# Side-chain choices in a minibinder for deoxyribose-phosphate aldolase

Target, deoxyribose-phosphate aldolase from Kocuria rhizophila: MITRAELAAMVDHTLLKPESTAEQVAELAREAGELGTYSICVSPSRLDVELPEGVKLATVCGFPSGAHPSEVKAVEAADSVAQGADEVDMVINLGLAMDGDWDGVREDIEAVRAACPEPTVLKVIIESAALSDEQIVAACQAAEVAGADFVKTSTGFHPAGGASVEAVRLMAQTVGDRLGVKASGGIRTTEAALAMVEAGATRLGLSGTRSVLEGLDS

Starting minibinder: MSLQERLERLKDRVRRGDFTREEVKDFVKRAAREHGYSDEDAEEFAEALVNYVRKDGRLDPKALVILLTLFVHLLEQGNPEHLRRYMRALAQ

Here is the predicted structure of the unmutated complex.
């Protein structure tokens, strides 16, 4: 059984609501230290935040729509890295995915990868709930070829929904041990979080982190 | 000619394959010196950028267009700490 500490070490403790305040971001950072989470994940305009020792700084780019020009996503990612972001979660161009233009999807990811030099971790949000199984596989393959470190299910803002066990399993099957899988969006219970881990997630994006962790005894 | 005009001209040449490593390095060094960086910093920035975009012994034009854009963007923001952090990340 995964321990509370082990689960916390897999969590990006997240606040991405557009109306979030500097005070709420500071409290998020303090809470991440208390809970032992891997990181906080905040909007690109909130990177000037004091972090507890050992807590990583994650952010997003092209978020949540993914419809931005690739050069614009690349600039946003580079600004974030320059400000000290350790990890960047980008959103794919879903329109290109709907067009079946997987070269375009890959090139969009490559532009952001170029902007994020190693050891910056790049995660690629595919919006799995908006995609067919074939499109999920193709998006994960494009992300892998482009040099991503993770494929990630969801922004948490798309009407089609968030993470599912089925999507996580398919993503993990597609990328194997070569990339990580991050599950995010709608994970509100301990049982849901554990199910995502069992399905192959190696990172979780949570906003209700305390409640999820408290469902474990130790 | 302004830095932005010089950037766009270089990006167009890069897209056409009409550039040399030396021209890219000279662009980066000149821009850095114009913004008050030492000759040593300018050389480090130029080397970091060209080495980062190298693929199979050549400068990758797609990556180069992106990185030149990013460099000028960060340079014009006027925060030396941010620019140096980013350029060090490229050098790793």
């Amino acid at each position: 059984m995964i321990t509370r500490a082990e689960l916390a070490a897999m969590v990006d403790h997240t606040l991405l609501k557009p109306e979030s305040t500097a005070e709420q971001v500071a409290e998020l950072a303090r809470e991440a230290g208390e809970l032992g989470t891997y990181s906080i994940c905040v909007s690109p305009s909130r990177l000037d935040v004091e972090l507890p020792e050992g807590v990583k700084l994650a952010t997003v780019c092209g978020f949540p729509s993914g419809a931005h020009p690739s050069e614009v996503k690349a600039v946003e990612a580079a600004d974030s890295v320059a400000q000290g972001a350790d990890e960047v979660d980008m959103v794919i161009n879903l329109g290109l995915a709907m067009d079946g233009d997987w070269d375009g999807v890959r090139e969009d990811i490559e532009a952001v990868r170029a902007a994020c030099p190693e050891p910056t971790v790049l995660k690629v949000i595919i919006e799995s709930a908006a995609l067919s199984d074939e499109q999920i596989v193709a998006a994960c393959q494009a992300a892998e070829v482009a040099g991503a470190d993770f494929v990630k299910t969801s922004t948490g803002f798309h009407p089609a929904g968030g993470a599912s066990v089925e999507a996580v399993r398919l993503m993990a099957q597609t990328v194997g041990d070569r990339l990580g899988v991050k599950a995010s969006g709608g994970i509100r219970t301990t049982e849901a979080a554990l199910a995502m881990v069992e399905a192959g997630a190696t990172r979780l994006g949570l906003s209700g982190t305390r409640s999820v962790l408290e469902g474990l005894d130790s | 000619m302004s830095l932005q005009e010089r950037l766009e001209r270089l990006k167009d040449r890069v897209r056409r394959g009409d550039f040399t490593r030396e021209e890219v390095k000279d662009f980066v060094k000149r821009a850095a010196r114009e913004h008050g960086y030492s000759d040593e910093d300018a050389e480090e920035f130029a080397e970091a950028l060209v080495n980062y975009v190298r693929k199979d012994g050549r400068l990758d034009p797609k990556a180069l267009v992106i990185l030149l854009t990013l460099f000028v963007h960060l340079l014009e923001q006027g925060n030396p700490e941010h620019l140096r952090r980013y350029m060090r990340a490229l050098a790793q």

The target site is a helical surface of small nonpolar residues, including Val75, Ala78, Ala82, Ala111, Ala114 and Ala115, bordered by acidic side chains and a loop carrying Pro117. The binder meets it mainly with helices 4 and 5.

All structures and outcomes here are computed predictions, not measurements. Each variant makes replacements in the working design, the best binder so far, and is compared with it.

## His73→Tyr

Problem: What does a larger ring do here on helix 4?

Solution: It is expected to hurt greatly. Tyrosine still lies against target Val75 and Asp79 but lacks histidine's hydrogen bond to Asp79. Binder Tyr52 and Leu67 also leave target Ala114, so the cost may reflect a wider shift.

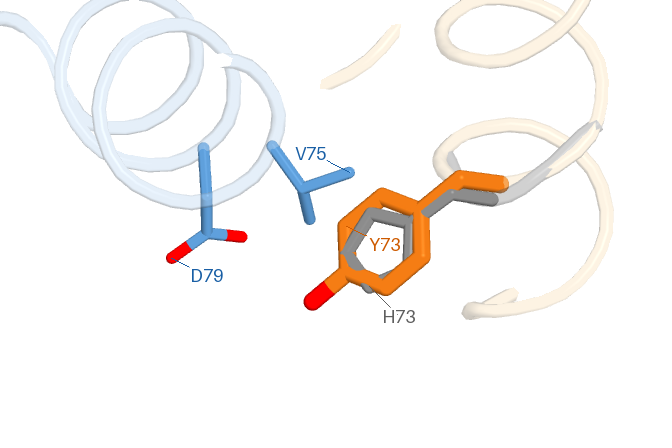
His73→Tyr, with the old side chain gray, the new one orange, and target Val75 and Asp79 blue. These views use one predicted model apiece and draw its polar contacts as dashes; the text counts only contacts that most of the models share.

## Gln77→Phe

Problem: Can phenylalanine stand in for this helix 4 amide?

Solution: The replacement is expected to hurt badly. Glutamine hydrogen-bonds to target Asp79, whereas the nonpolar ring finds no lasting partner. Binder Tyr52 and Leu67 again lose target Ala114.

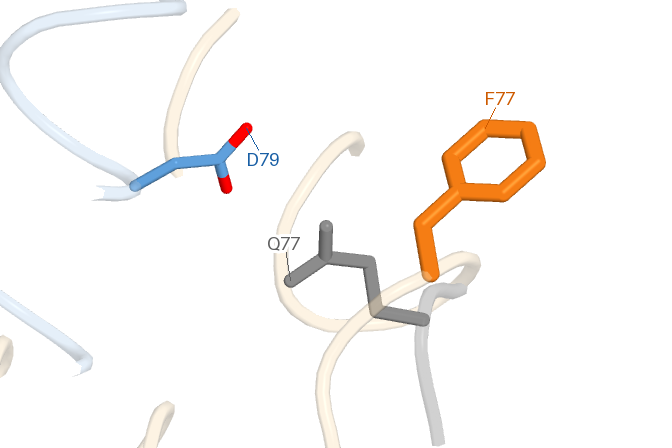
Gln77→Phe beside target Asp79.

## Leu70→Asn

Problem: What happens when the middle of helix 4 turns polar?

Solution: This is expected to help slightly, and it enters the working design. Leucine touches target Ala74, Val75, Ala78 and Ala115; asparagine keeps only Ala78. Gains elsewhere may compensate: binder Arg15 pairs with target Glu71, and binder Ile66 reaches target Ala111 and Ala115.

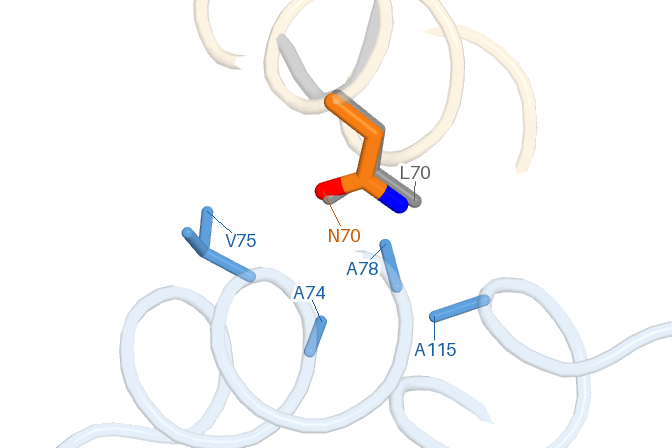
Leu70→Asn among target Ala74, Val75, Ala78 and Ala115.

## Tyr52→Trp + His73→Ile + Tyr86→Trp

Problem: How do more hydrophobic residues on helices 3, 4 and 5 fare?

Solution: Together they are expected to hurt. Trp52 loses the hydrogen bond to target Ala114's backbone, and Ile73 the one to target Asp79. Trp86 still bonds to target Ala115 but no longer packs there. Salt bridges to target Glu71 also disappear.

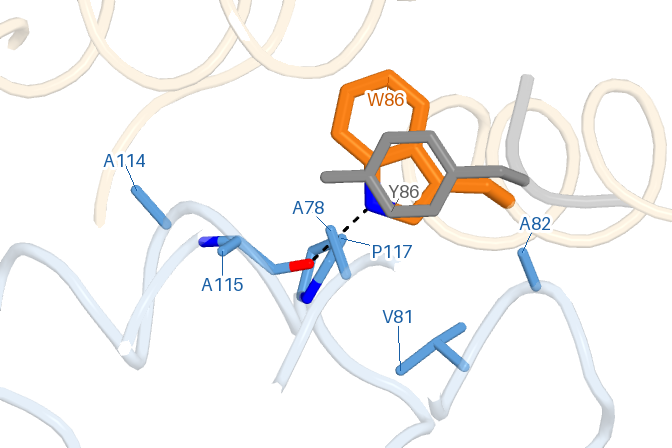
Tyr86→Trp near target Ala78, Val81, Ala82 and Ala115.

## Lys62→Phe + His82→Asn + Ala89→Leu

Problem: What comes of these replacements on helices 4 and 5?

Solution: They are expected to help, and all are carried forward. Phe62 trades a salt bridge with target Glu107 for packing against target Glu110 and Ala111. Binder Asn82 retains target Ala82 and Gln83, while Leu89 rests on target Pro117, which alanine only grazes. Added nonpolar contact may explain the gain, though no replacement is isolated.

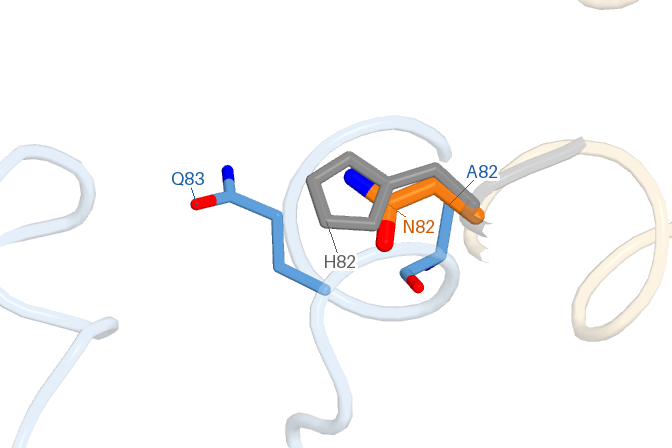
His82→Asn beside target Ala82 and Gln83.

## Arg15→Tyr

Problem: What follows from removing this helix 1 charge?

Solution: It is expected to hurt severely. Arginine's salt bridge to target Glu71 goes, and tyrosine makes no stable contact. Binder Tyr52 and Leu67 also release target Ala114, suggesting that the binder shifts.

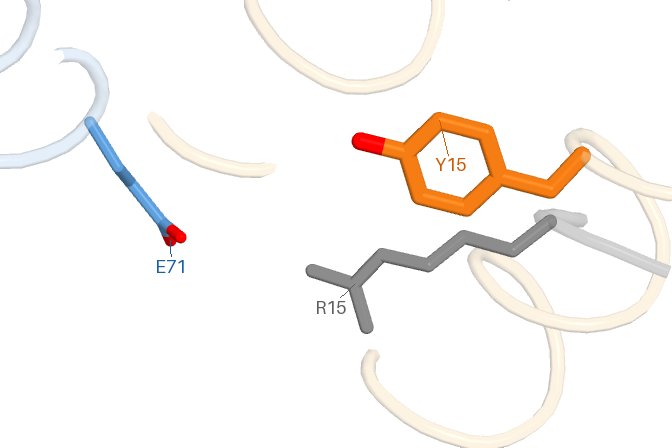
Arg15→Tyr near target Glu71.

## Ala63→Ile + Asn70→Ile + His73→Tyr

Problem: How does helix 4 respond to extra bulk?

Solution: This variant is expected to hurt. Ile63 gains target Ala114, and Ile70 adds target Val75 and Ala115. However, Tyr73 drops the hydrogen bond to target Asp79, binder Arg15 loses target Glu71, and binder Tyr52 leaves Ala114, perhaps displaced by Ile63.

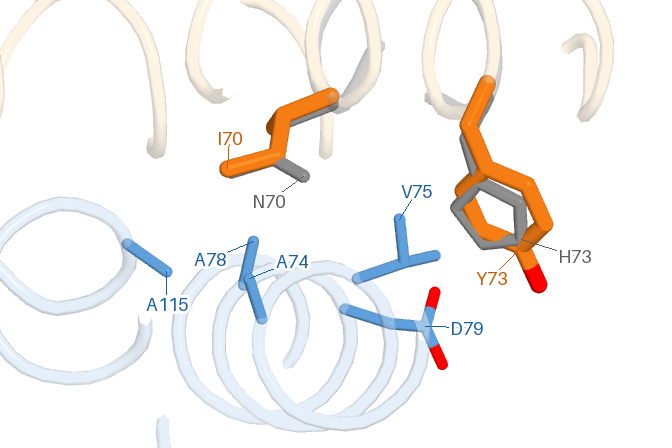
Asn70→Ile + His73→Tyr near target Val75, Ala78, Asp79 and Ala115.

## Gln92→Leu

Problem: Does a nonpolar residue suit the binder's tail?

Solution: Leucine is expected to hurt. Either side chain merely brushes target Glu118 and Pro119, so local contacts explain little. Elsewhere, binder Tyr86 stops packing against target Ala115.

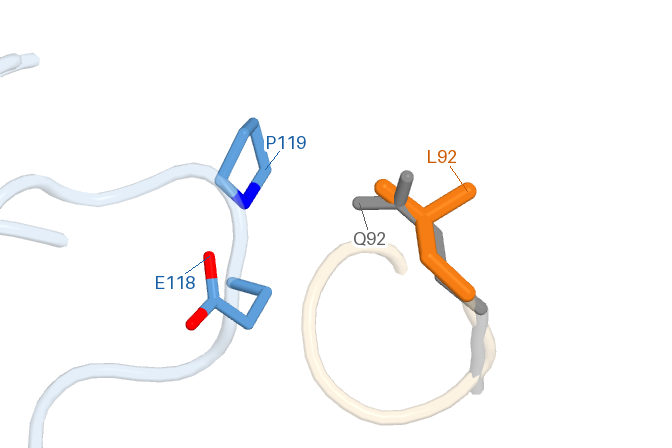
Gln92→Leu near target Glu118 and Pro119.

## Leu74→Lys + Leu89→Ile + Gln92→Trp

Problem: What if helix 4 gains a charge while helix 5 and the tail change shape?

Solution: The set is expected to hurt greatly, and the binder cannot be placed reliably. Leu74 and Leu89 normally cover target Ala82 and Pro117, respectively. Lysine may be costly to bury, but the cause is unresolved.

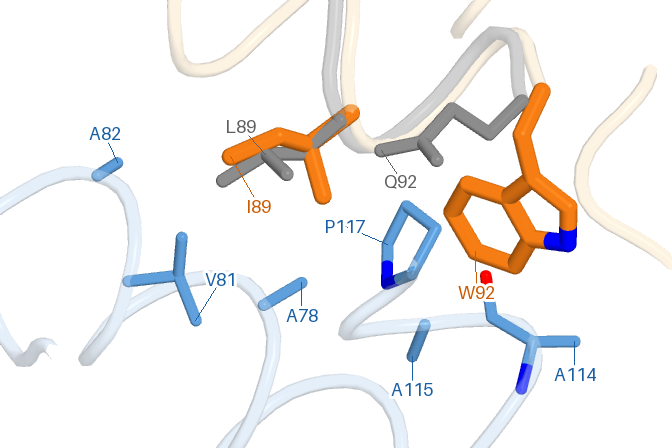
Leu89→Ile + Gln92→Trp with target Val81, Ala82 and Pro117, the old binder overlaid on the new pose.

## Arg85→Tyr

Problem: Can a ring take over from this helix 5 arginine?

Solution: Tyrosine is expected to hurt badly, leaving the binding arrangement uncertain. Arginine hydrogen-bonds to target Ala82's backbone and touches target Gly84, which probably takes a long, flexible donor.

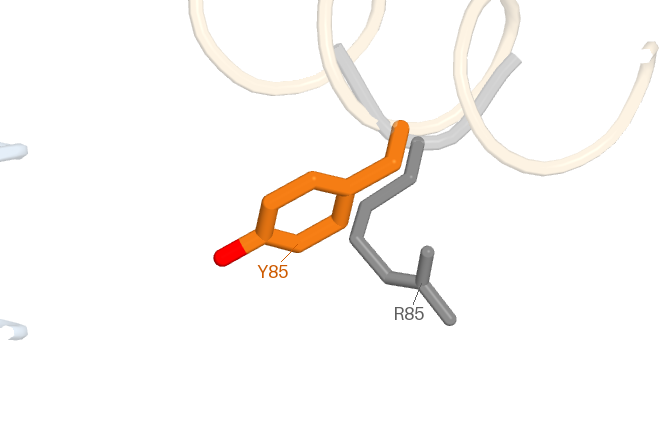
Arg85→Tyr, the old binder overlaid on the new pose, with no target residue near enough to draw.

## Phe62→His

Problem: Does a more polar ring matter early in helix 4?

Solution: Little difference is expected, and Phe62 stays. Histidine gives up the packing against target Glu110 and Ala111, suggesting that this contact contributes little.

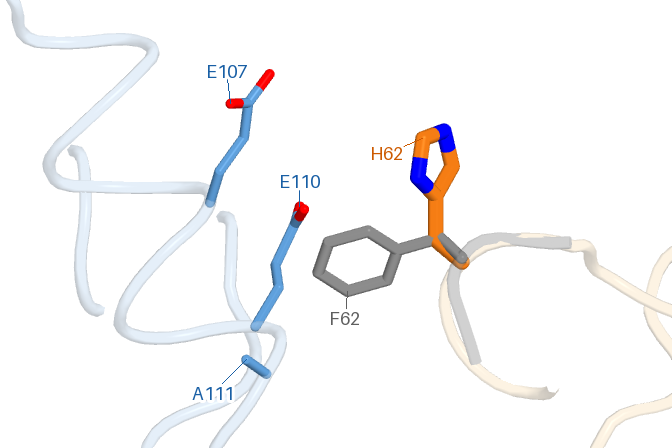
Phe62→His near target Glu107, Glu110 and Ala111.

## His73→Ile + Arg85→His + Leu89→Ile

Problem: How do helices 4 and 5 take this combination?

Solution: It is expected to hurt severely. Ile73 and His85 lose the hydrogen bonds to target Asp79 and Ala82, respectively, although Ile89 adds target Val81. Salt bridges to target Glu71 and binder Tyr52's hydrogen bond also vanish, so polar losses plausibly dominate.

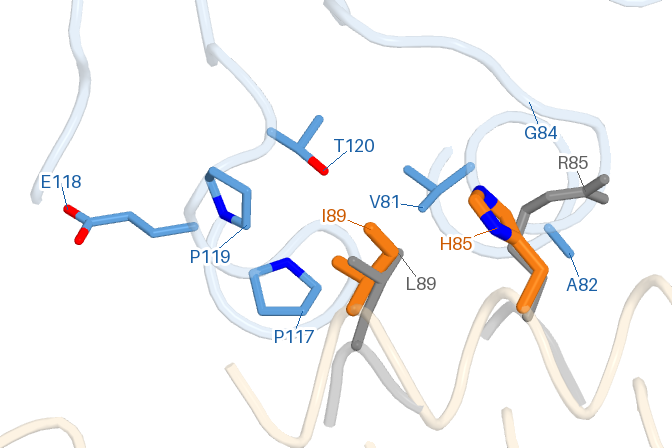
Arg85→His + Leu89→Ile near target Val81, Ala82, Gly84 and Pro117.

## Arg58→Glu + Asn70→Ile + His73→Tyr

Problem: What if a loop charge reversal accompanies these helix 4 replacements?

Solution: The variant is expected to help and becomes the working design. Ile70 extends from target Ala78 to Val75 and Ala115, while Tyr73 lies against target Val75 and Asp79 without histidine's hydrogen bond. Neither residue at binder position 58 holds a target contact.

The same pair fares worse alongside Ala63→Ile, so context matters. Keeping binder Ala63, adding Glu58, or both may be responsible; notably, binder Tyr52 keeps its contacts this time.

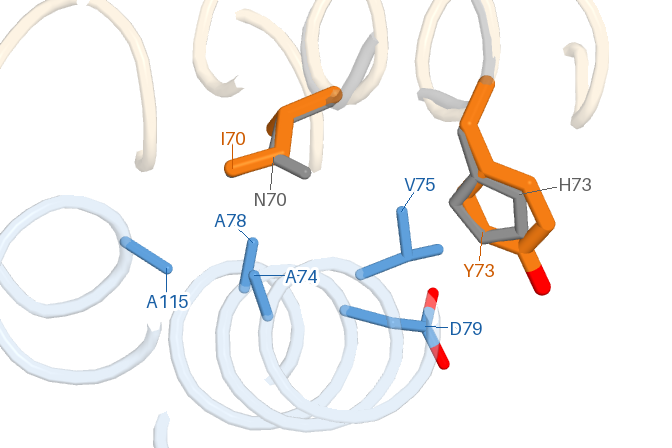
Asn70→Ile + His73→Tyr with target Val75, Ala78, Asp79 and Ala115.

## Leu90→Met

Problem: What does a more flexible side chain do late in helix 5?

Solution: It is expected to be about neutral, so Leu90 remains. Both residues offer nonpolar contact to target Pro117, though binder Gln92 loses a hydrogen bond to target Glu118's backbone.

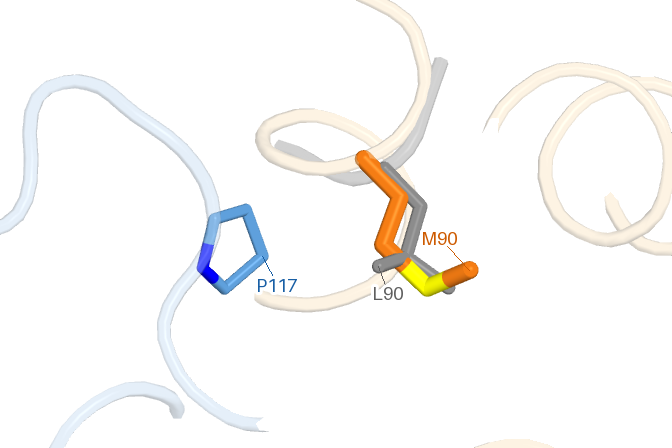
Leu90→Met beside target Pro117.

## Tyr52→Val + Ile66→Asp + Gln92→Arg

Problem: How does a smaller helix 3 residue fare with new charges on helix 4 and the tail?

Solution: This is expected to hurt greatly, and no dependable pose emerges. The original residues meet target Ala114 and Pro117, Ala111, and Glu118, respectively. Valine lacks tyrosine's hydroxyl, and aspartate probably suits an alanine surface poorly, but their effects cannot be separated.

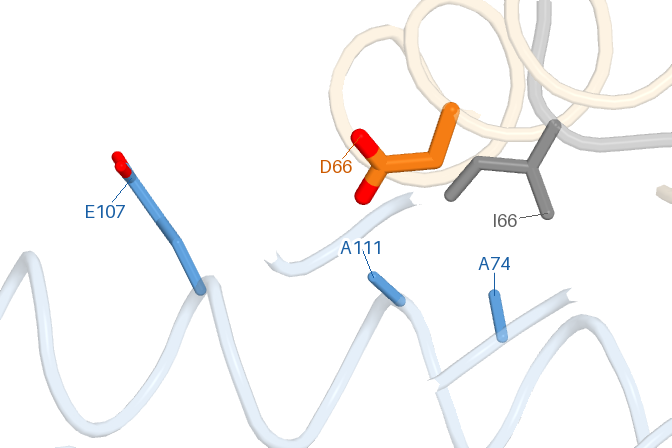
Ile66→Asp with target Ala74, Glu107 and Ala111.

## Leu67→Asn + Leu74→Tyr + Tyr86→Phe

Problem: What if helix 4 gains polar groups and helix 5 loses one?

Solution: The combination is expected to hurt badly, with no trustworthy placement. The leucines normally cover target Ala114 and Ala82, and phenylalanine cannot reproduce Tyr86's hydrogen bond to target Ala115's backbone. Any of these changes could contribute.

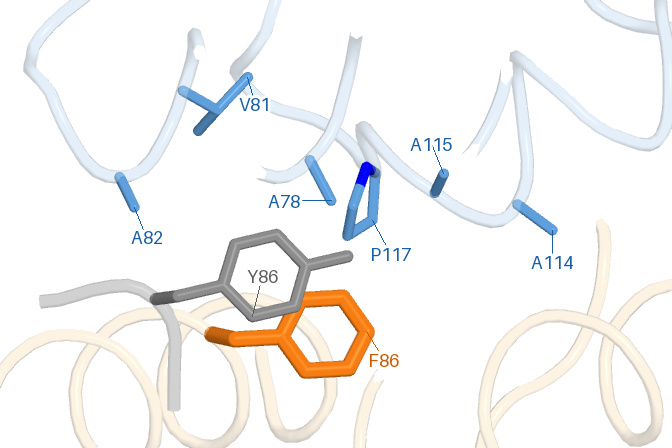
Tyr86→Phe with target Ala78, Val81, Ala82 and Ala115.

## Leu67→Lys + Thr69→Tyr + Tyr73→Met

Problem: What results from resurfacing helix 4 this way?

Solution: It is expected to hurt severely. Tyr69 settles against target Val75 and Met73 preserves tyrosine's contacts, but Lys67 scarcely reaches leucine's partner, target Ala114. Losing binder Tyr52's hydrogen bond and binder Lys11's salt bridge to target Glu71 may add to the cost.

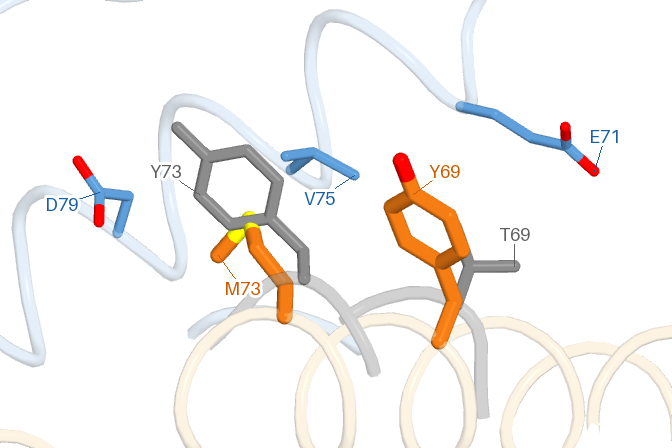
Thr69→Tyr + Tyr73→Met near target Glu71, Val75 and Asp79.

## Lys11→His + Gln77→Lys + Asn82→Ser

Problem: What if a positive charge moves from helix 1 to helix 4 while a helix 5 residue shrinks?

Solution: The exchange is expected to hurt. Lys77 gains a salt bridge to target Asp79, apparently too little to compensate as His11 loses target Glu71 and Ser82 loses target Gln83.

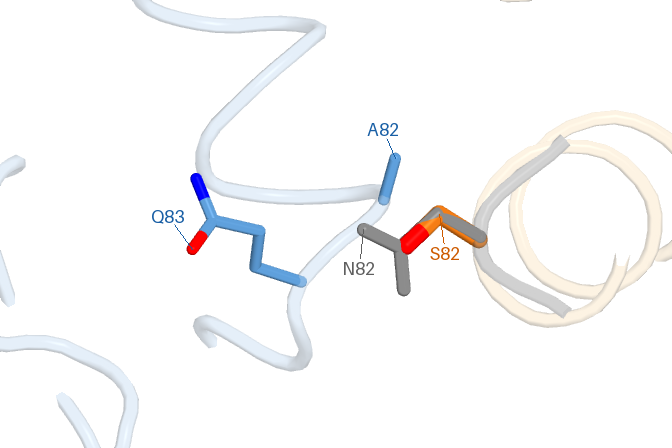
Asn82→Ser beside target Ala82 and Gln83.

## Arg54→Glu + Asp56→Asn + Leu67→Gln

Problem: How do altered loop charges combine with a helix 4 amide?

Solution: No appreciable change is expected, and the working design stands. The loop positions have no steady target partner before or after. Gln67 swaps packing against target Ala114 for a hydrogen bond to its backbone, possibly an even trade.

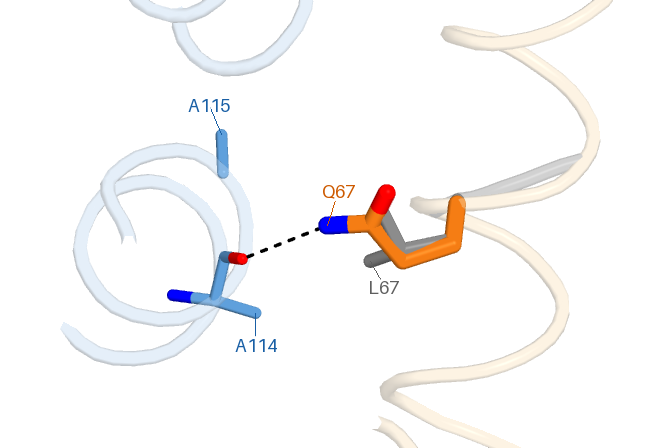
Leu67→Gln beside target Ala114 and Ala115.

## The resulting design

The best design overall carries Arg58→Glu + Lys62→Phe + Leu70→Ile + His73→Tyr + His82→Asn + Ala89→Leu. Together these are expected to help greatly relative to the start, and the interface is confidently predicted.

Final sequence: MSLQERLERLKDRVRRGDFTREEVKDFVKRAAREHGYSDEDAEEFAEALVNYVRKDGELDPFALVILLTIFVYLLEQGNPENLRRYMRLLAQ

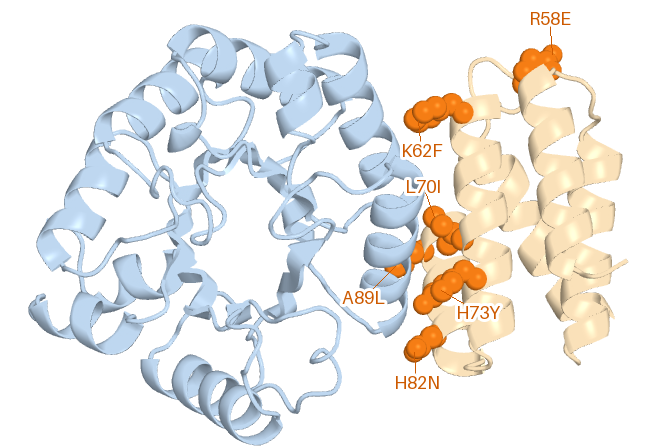
The final complex, with the target pale blue, the binder pale orange and side chains that differ from the start as orange spheres.

## What this target wants

The predictions favor a largely nonpolar center: binder Ile66, Ile70, Leu74 and Tyr86 over the target's alanine-rich helices, with binder Leu89 and Leu90 on target Pro117. There is some latitude, since binder position 62 tolerates histidine, 90 methionine and, in the combination tried, 67 glutamine. Asparagine also serves at 70, while tyrosine at 73 is favored only alongside Ile70 and Glu58.

Around that center, they favor positive binder residues Lys11 and Arg15 facing target Glu71, and hydrogen bonds from binder Tyr52, Arg85 and Tyr86 to the target backbone at Ala114, Ala82 and Ala115, respectively. They disfavor dislodging Tyr52, the aromatic replacements tried at binder positions 15, 77 and 85, and leucine at 92. Charges at 66, 67 or 74 also look risky, although each appears only in combination.